# Shaping a minibinder against a flagellar protein

Our target is a flagellar basal-body/hook protein C-terminal domain-containing protein from a Gammaproteobacteria bacterium, and the sequence here may be just one domain of it. The site is helical, mixing hydrophobic residues such as F13, V20, I27, I43 and L46 with polar ones such as S17, E50 and T57. Every structure and binding outcome here is a computational prediction, not a measurement.

Here is the target: MEVNASSSGIQTFLNASQQVQESAAQIAKSTANGSLEGTTEAIVDLKVAEQQAQAATKIIEAEGNQIGSLLDTLA

And here is our starting binder: DEAAVESILEQAREVIDILAKAFFGDDPDEIVDRLIEFLEDGDNDEESIEEEAEEIVEDVNEDHDLSPDEYQLALQAIRTAVIALFILLQALRR

Predicted complex (target, then binder):
């Protein structure tokens, strides 16, 4: 079972953070290739990351603040 | 929780730098510095961050003259990234 002990909100937070990074790299790659279509697709992935960030915030609030767990995971 | 906030701010610098270089080439510092200052200011809200990102992209584009399609993509990419990073920071600051 792969859900972390504190909450699925923290996992969603980490997924959103990772997807922001990956989508930015893909945008840079597609733009360097001159691919407007590829750049647009990568921007959609970034918008998904934004939605995941909002979901993470709501889940963390619902499960209670586990700020210590977030610090441990990010550090 | 300063370490977690600093980690996300470092990520924000990297993401904004990558995107600014992708669209504007070797002129990322103005975009990065202005947006990071806004993200560090805990009194801003999502709408003001969105408006600031749009203004900064417009200002920088005055020197680059992107096509309308490229400008739209730059605006969408940078604005969306900044909003996503702002939301992550707000989660840590609450």
């Amino acid at each position: 079972m792969e859900v972390n002990a504190s909450s699925s909100g923290i996992q969603t937070f980490l997924n959103a953070s990772q997807q922001v990074q990956e989508s930015a790299a893909q945008i840079a790659k597609s733009t360097a290739n001159g691919s407007l279509e590829g750049t647009t697709e990568a921007i959609v992935d970034l918008k998904v990351a934004e939605q995941q960030a909002q979901a993470a915030t709501k889940i963390i609030e619902a499960e209670g603040n586990q700020i210590g767990s977030l610090l441990d995971t990010l550090a | 929780d300063e370490a977690a906030v600093e980690s996300i701010l470092e990520q924000a610098r990297e993401v904004i730098d990558i995107l600014a270089k992708a669209f504007f080439g070797d002129d990322p510092d103005e975009i990065v510095d202005r947006l990071i200052e806004f993200l560090e200011d805990g009194d801003n809200d999502e709408e003001s961050i969105e408006e600031e990102a749009e203004e900064i992209v417009e200002d920088v584009n005055e020197d680059h003259d992107l096509s309308p399609d490229e400008y739209q993509l730059a605006l969408q990419a940078i604005r969306t990234a900044v909003i996503a990073l702002f939301i992550l920071l707000q989660a840590l600051r609450r």

This 94-residue minibinder meets the target mainly through its first and fourth helices. Every replacement is made in the binder, and we compare each variant with the best design so far, which I call the reference.

## The amino terminus and helix 4

We begin with D1S and I87R, a variant thought to leave the binder better able to bind. In the opening loop, D1 only grazes target I67 and L71, whereas serine meets target G68 and hydrogen-bonds to target D72. On helix 4, arginine keeps the isoleucine's contacts with target A53 and Q54. It adds a salt bridge and a hydrogen bond with target E50, and its backbone bonds to target T57. Both changes suit acidic neighbours, but they arrive together, so neither gets sole credit. We carry both into the reference.

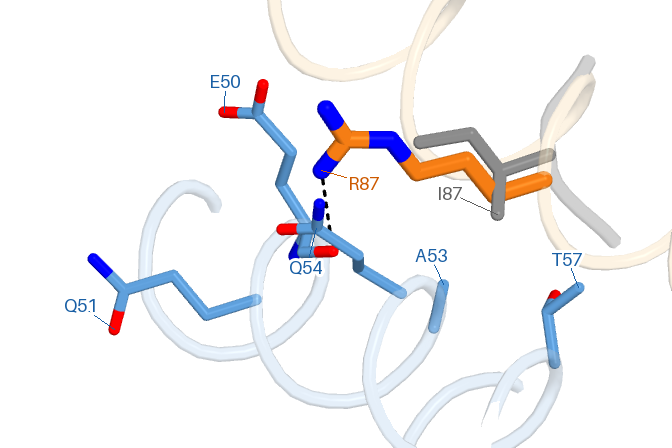
I87R beside target E50, A53, Q54 and T57, with the old side chain in gray, the new one in orange and the target's residues in blue. Here and below, any dashes link polar atoms that lie close in one sampled model; the text follows the consensus of the predictions, so the two can differ.

With A77E and R87K, the modelled binder seems to bind far less strongly than the reference. No reliable placement emerges, so we have no new contacts to read. A77, on helix 4, normally rests against target I43, and I suspect a charge is unwelcome beside that hydrophobic residue. Lysine keeps the positive charge at 87, though we cannot clear it of blame.

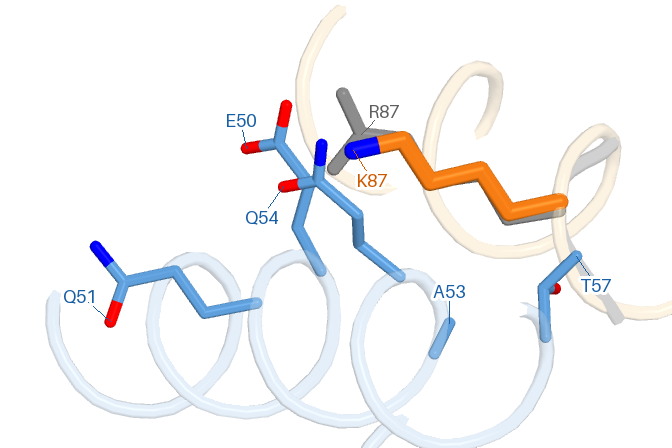
R87K near target E50, A53, Q54 and T57, with the variant laid onto the earlier design's pose.

A quick look at R87I: it seems neutral for predicted binding. The restored isoleucine still touches target A53 and Q54 but gives up the bonds to target E50 and T57. So that attractive salt bridge appears dispensable, and the serine at position 1 may account for some of the earlier gain. The reference keeps its arginine.

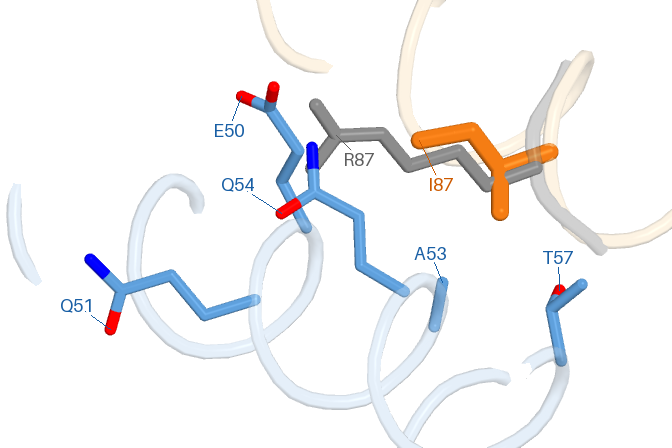
R87I among target E50, A53, Q54 and T57.

## The hydrophobic faces of helices 1 and 4

Under L19P and L88F, the interface is predicted to become much weaker. The complex has no dependable arrangement. In the reference, L19 lies against target A24 and I27, and L88 against target F13, S17 and A53. Proline could disrupt helix 1, and phenylalanine could crowd the contact on helix 4, but this pair cannot separate those explanations.

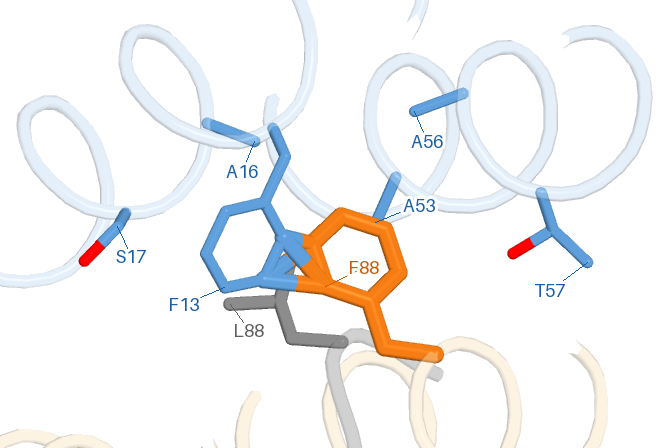
L88F with target F13, A16, S17 and A53.

The I8F and A22F variant is expected to be far less able to bind. Again, the binding geometry is uncertain. Both positions sit on helix 1, where I8 meets target F13 and A22 meets target A28 and T31. Alanine lets helices approach closely, so a ring there may force them apart, although the other ring could also contribute.

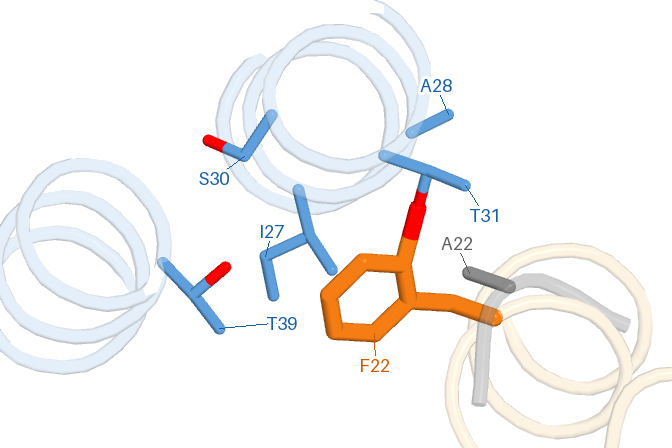
A22F with target I27, A28, T31 and T39.

In the prediction, A84T seems to bind about as strongly as the reference. Alanine on helix 4 touches target E50. Threonine also reaches target V20 and A49 and hydrogen-bonds to the E50 backbone. Meanwhile, binder V15 and L85 lose contact with target V20, so we may simply be trading one contact for another. Alanine stays.

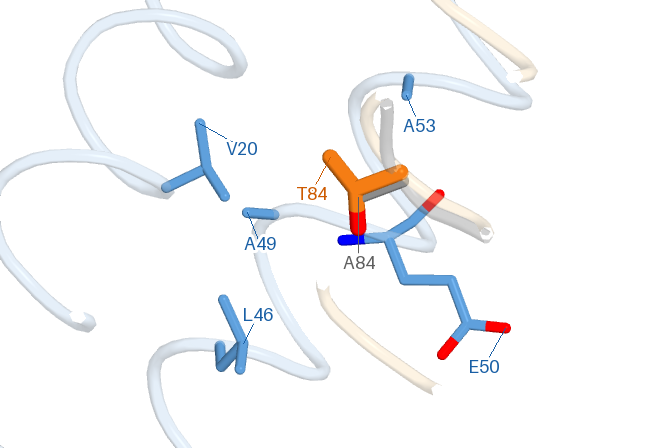
A84T among target V20, A49, E50 and A53.

## The carboxyl terminus and helix 4

Now R94Q, which seems to help predicted binding. In the terminal loop, arginine lies against target E61 without forming a salt bridge. Glutamine keeps that contact and adds a hydrogen bond to the backbone of target T57, while binder Q90 also comes to rest on T57. A shorter, neutral, polar side chain plausibly seats this end better. We carry Q94 into the reference.

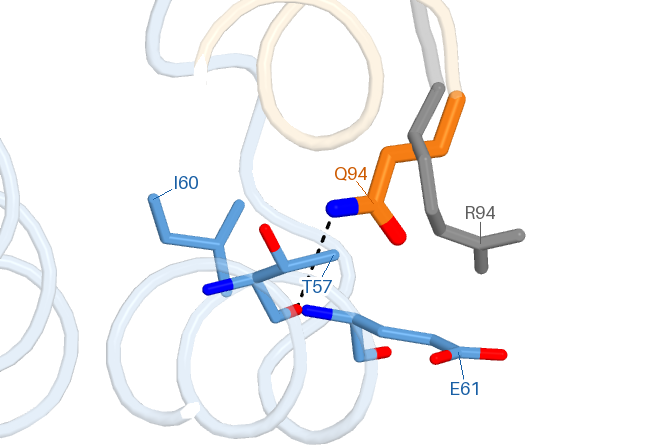
R94Q beside target T57, I60 and E61.

With L88Q, the computed interface becomes weaker. Glutamine still touches target F13 and S17, and even hydrogen-bonds to the F13 backbone. But it loses target A53, and binder L85 loses target V20. Notice that a new hydrogen bond need not repay a loss: leucine's hydrophobic fit probably matters more here.

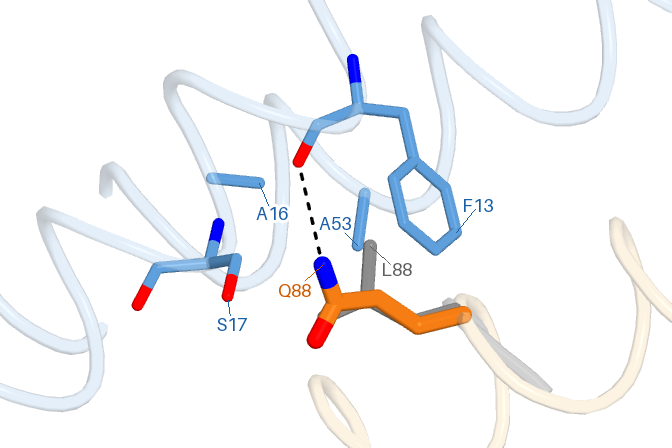
L88Q among target F13, A16, S17 and A53.

The D69E variant is predicted to leave the binder just as able to bind. On helix 4, the longer glutamate turns a glancing contact with target L36 into a firmer one. Its charge has little to gain from a leucine, which may be why nothing improves. We keep D69.

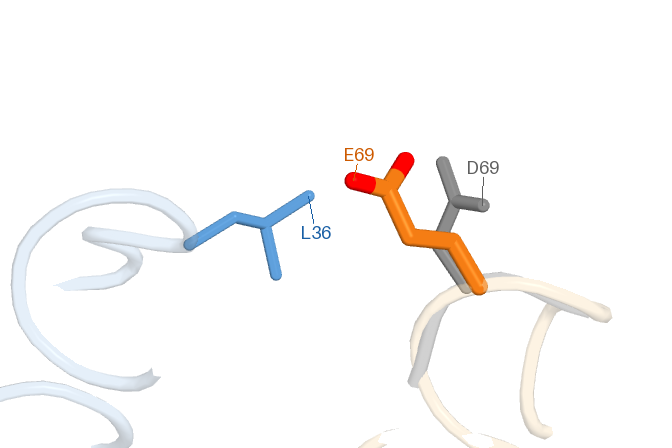
D69E next to target L36.

Q76E also seems, by prediction, to bind about as well as the reference. Glutamine on helix 4 hydrogen-bonds to target K47. You might expect glutamate to form a salt bridge, but it only brushes target K47 and I43. Opposite charges do not guarantee a pairing, and Q76 stays.

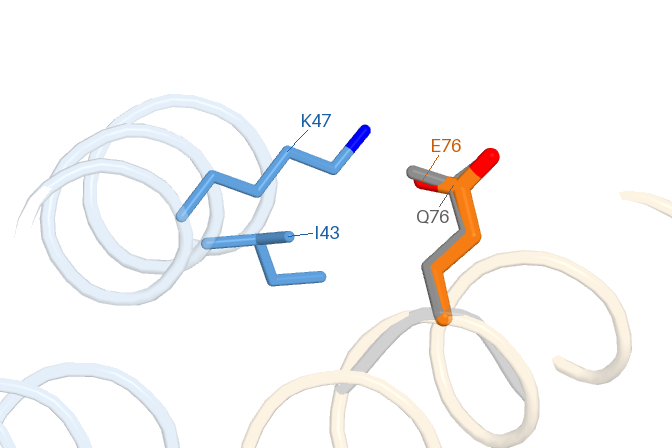
Q76E near target I43 and K47.

A quick look at R87H: predicted binding seems unchanged. Histidine loses the arginine's bonds to target E50, while keeping contact with target A53 and Q54 and the backbone bond to target T57. As with isoleucine, the salt bridge looks optional. The reference stands.

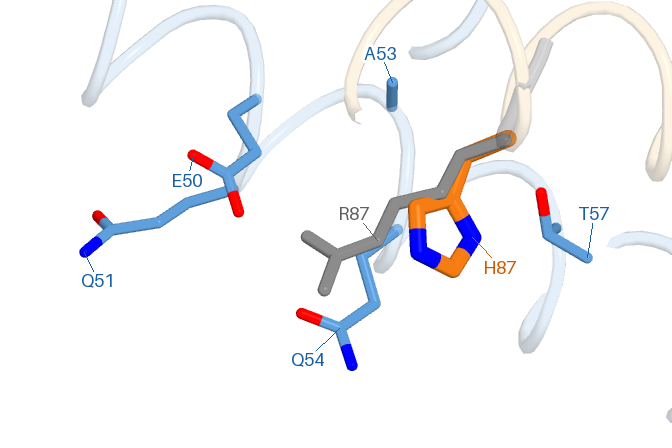
R87H beside target E50, A53, Q54 and T57.

## Along helix 1

Under I8L, the modelled interface becomes neither stronger nor weaker. Leucine touches target F13 more lightly than isoleucine does, and binder Q90 slips off target T57. This position apparently tolerates a similar aliphatic side chain, but we have no reason to adopt it.

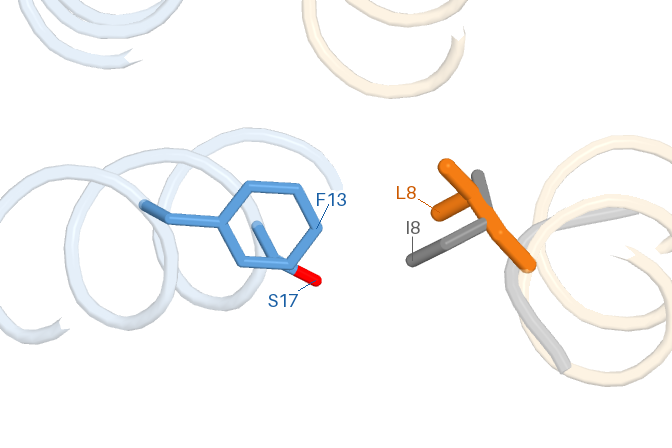
I8L with target F13 and S17.

The I18F variant is thought to be far less able to bind, according to the prediction. Isoleucine only skims target A24, A25 and A28. Phenylalanine skims those and target Q21, and binder E14 gains a hydrogen bond to Q21. These contacts do not explain so large a drop. My guess is that the ring is too bulky for this shallow surface.

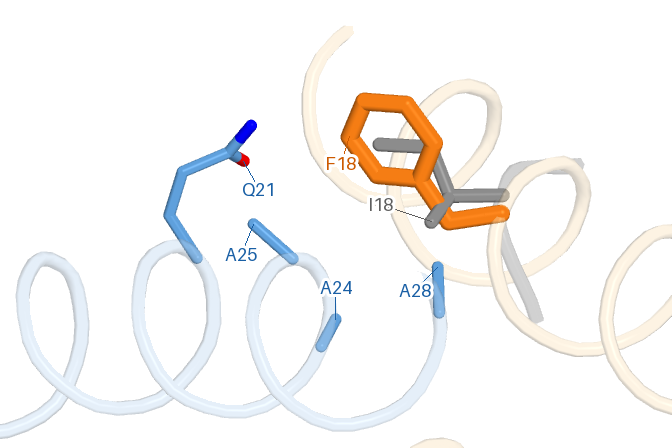
I18F over target Q21, A24, A25 and A28.

## Where helices 1 and 4 meet the target

With A3K and L19F, predicted binding appears far weaker than in the reference. Position 3, early in helix 1, makes no lasting target contact as either residue. Phenylalanine at 19 keeps the leucine's contacts with target A24 and I27 and reaches target L46. However, binder A81, L85 and Q90 lose target L46, V20 and T57, respectively. The ring may be prying helix 4 away, though we have not tested it alone.

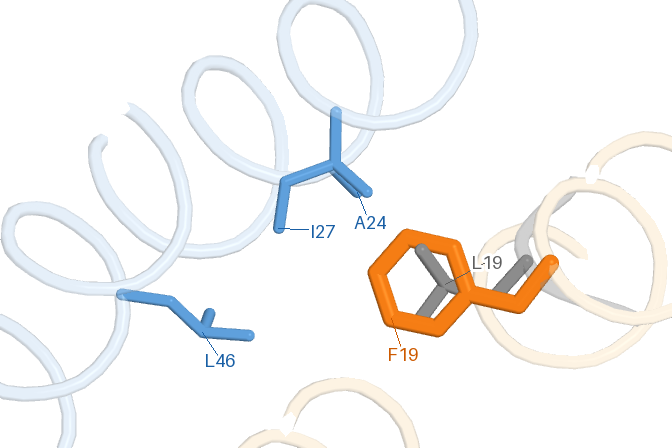
L19F among target A24, I27 and L46.

Next come A3H and I83Y, which seem to hurt predicted binding. Position 3 again has no consistent target partner. Tyrosine at 83 lies against target E50, as isoleucine does, but binder T80, A81 and L85 lose target E50, L46 and V20, respectively. Extra bulk may loosen helix 4, although the histidine remains a possible contributor.

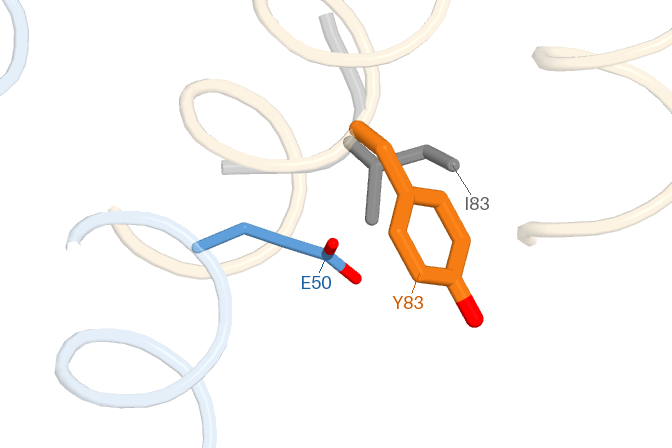
I83Y against target E50.

Under Q11Y and R87D, the interface is expected to become much weaker. On helix 1, tyrosine still touches target Q21 and bonds to the backbone of target S17. It gains a bond to the Q21 backbone but loses the glutamine's bond to the S17 side chain. Aspartate at 87 gives up the bonds to target E50 and puts a negative charge near it. Since losing those bonds is tolerated with isoleucine and histidine, charge repulsion or the bulky tyrosine is the likelier cause.

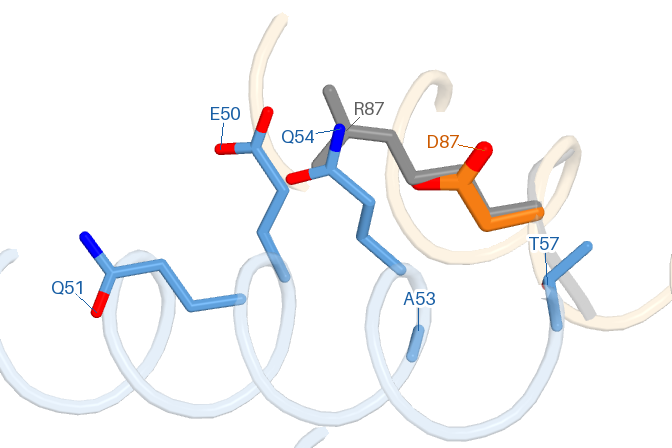
R87D near target E50, A53, Q54 and T57.

The I18L and L88Q variant is predicted to leave the binder less able to bind. Leucine at 18 settles more firmly than isoleucine onto target A24, A25 and A28. Glutamine at 88 again bonds to the backbone of target F13 and loses target A53. L88Q alone also sets us back, so it probably explains this result, and the closer fit at 18 does not rescue it.

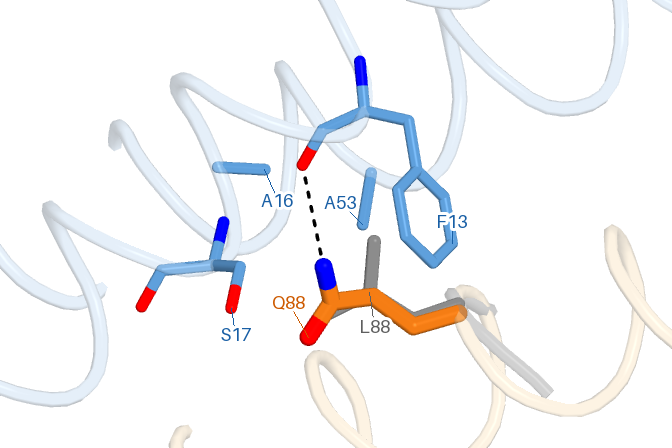
L88Q with target F13, A16, S17 and A53.

In the model, I18T seems to bind about as strongly as the reference. Threonine brushes target A24 and A28 and gives up the isoleucine's faint contact with target A25. Position 18 thus appears to contribute little, while still being sensitive to a large ring. We keep I18.

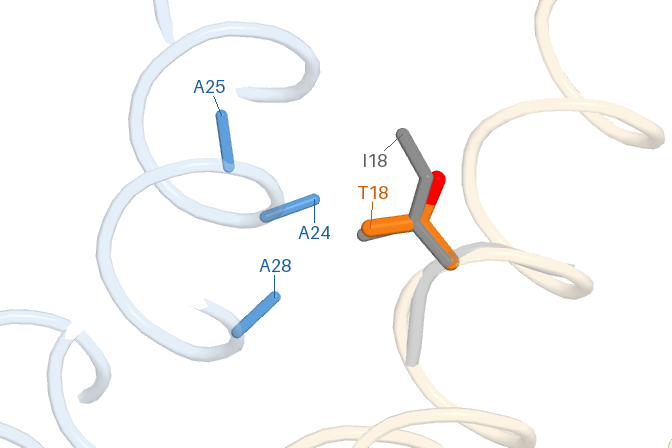
I18T over target A24, A25 and A28.

## The terminal loop

A quick look at Q94Y: it seems to hurt predicted binding. Tyrosine still touches target E61, bonds to its backbone and reaches target G64, but the glutamine's bond to the backbone of target T57 disappears. Binder E46 also ends up near the like-charged target E50. Both arginine and tyrosine lack that T57 bond and fare worse, which suggests it matters.

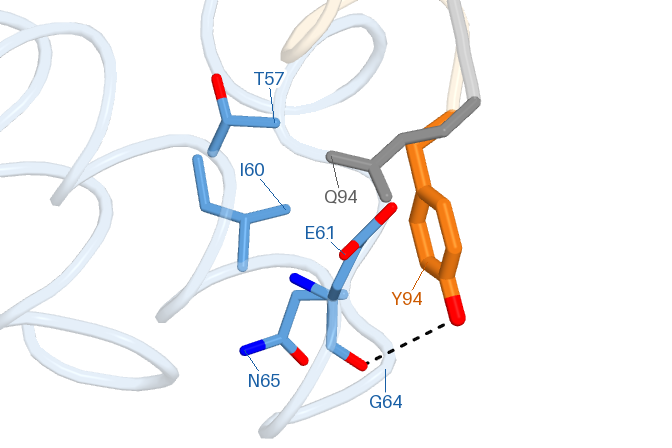
Q94Y beside target T57, E61 and G64.

## The whole interface

Our best design carries D1S, I87R and R94Q. It is predicted to bind better than the starting binder, with a confidently modelled interface.

Here is its sequence: SEAAVESILEQAREVIDILAKAFFGDDPDEIVDRLIEFLEDGDNDEESIEEEAEEIVEDVNEDHDLSPDEYQLALQAIRTAVIALFRLLQALRQ

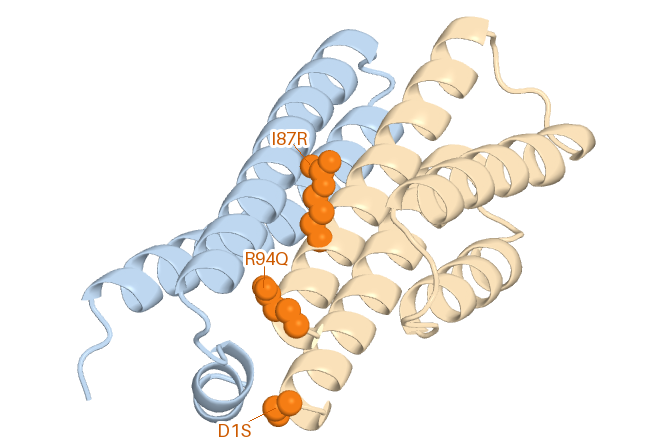
The final complex, with the target in pale blue, the binder in pale orange and the side chains that differ from the start as orange spheres.

So what does this target want? The predictions favor two closely fitted helices with aliphatic side chains on its hydrophobic surface. Binder I8, L88 and L92 gather around target F13, while binder V15 and L85 cover target V20. Binder L19 and F23 meet target I27, and binder L73 lies against target L36 and I43. Small residues at binder positions 22, 77 and 81 appear to let the helices sit close.

Among the polar positions, the predictions favor glutamine at binder 94, bonding to the backbone of target T57, and they support keeping Q11 beside target S17. Binder position 87 accepts arginine, isoleucine or histidine, and modest changes at 8, 18, 69, 76 and 84 make little difference.

They argue against glutamine at binder 88 and aromatic rings at 18 or 94. More tentatively, because these come in pairs, avoid new rings at binder 8, 11, 19, 22, 83 and 88, proline in helix 1, and acids at 77 or 87. Above all, the predictions favor preserving the fit of both helices over adding a contact at any one position.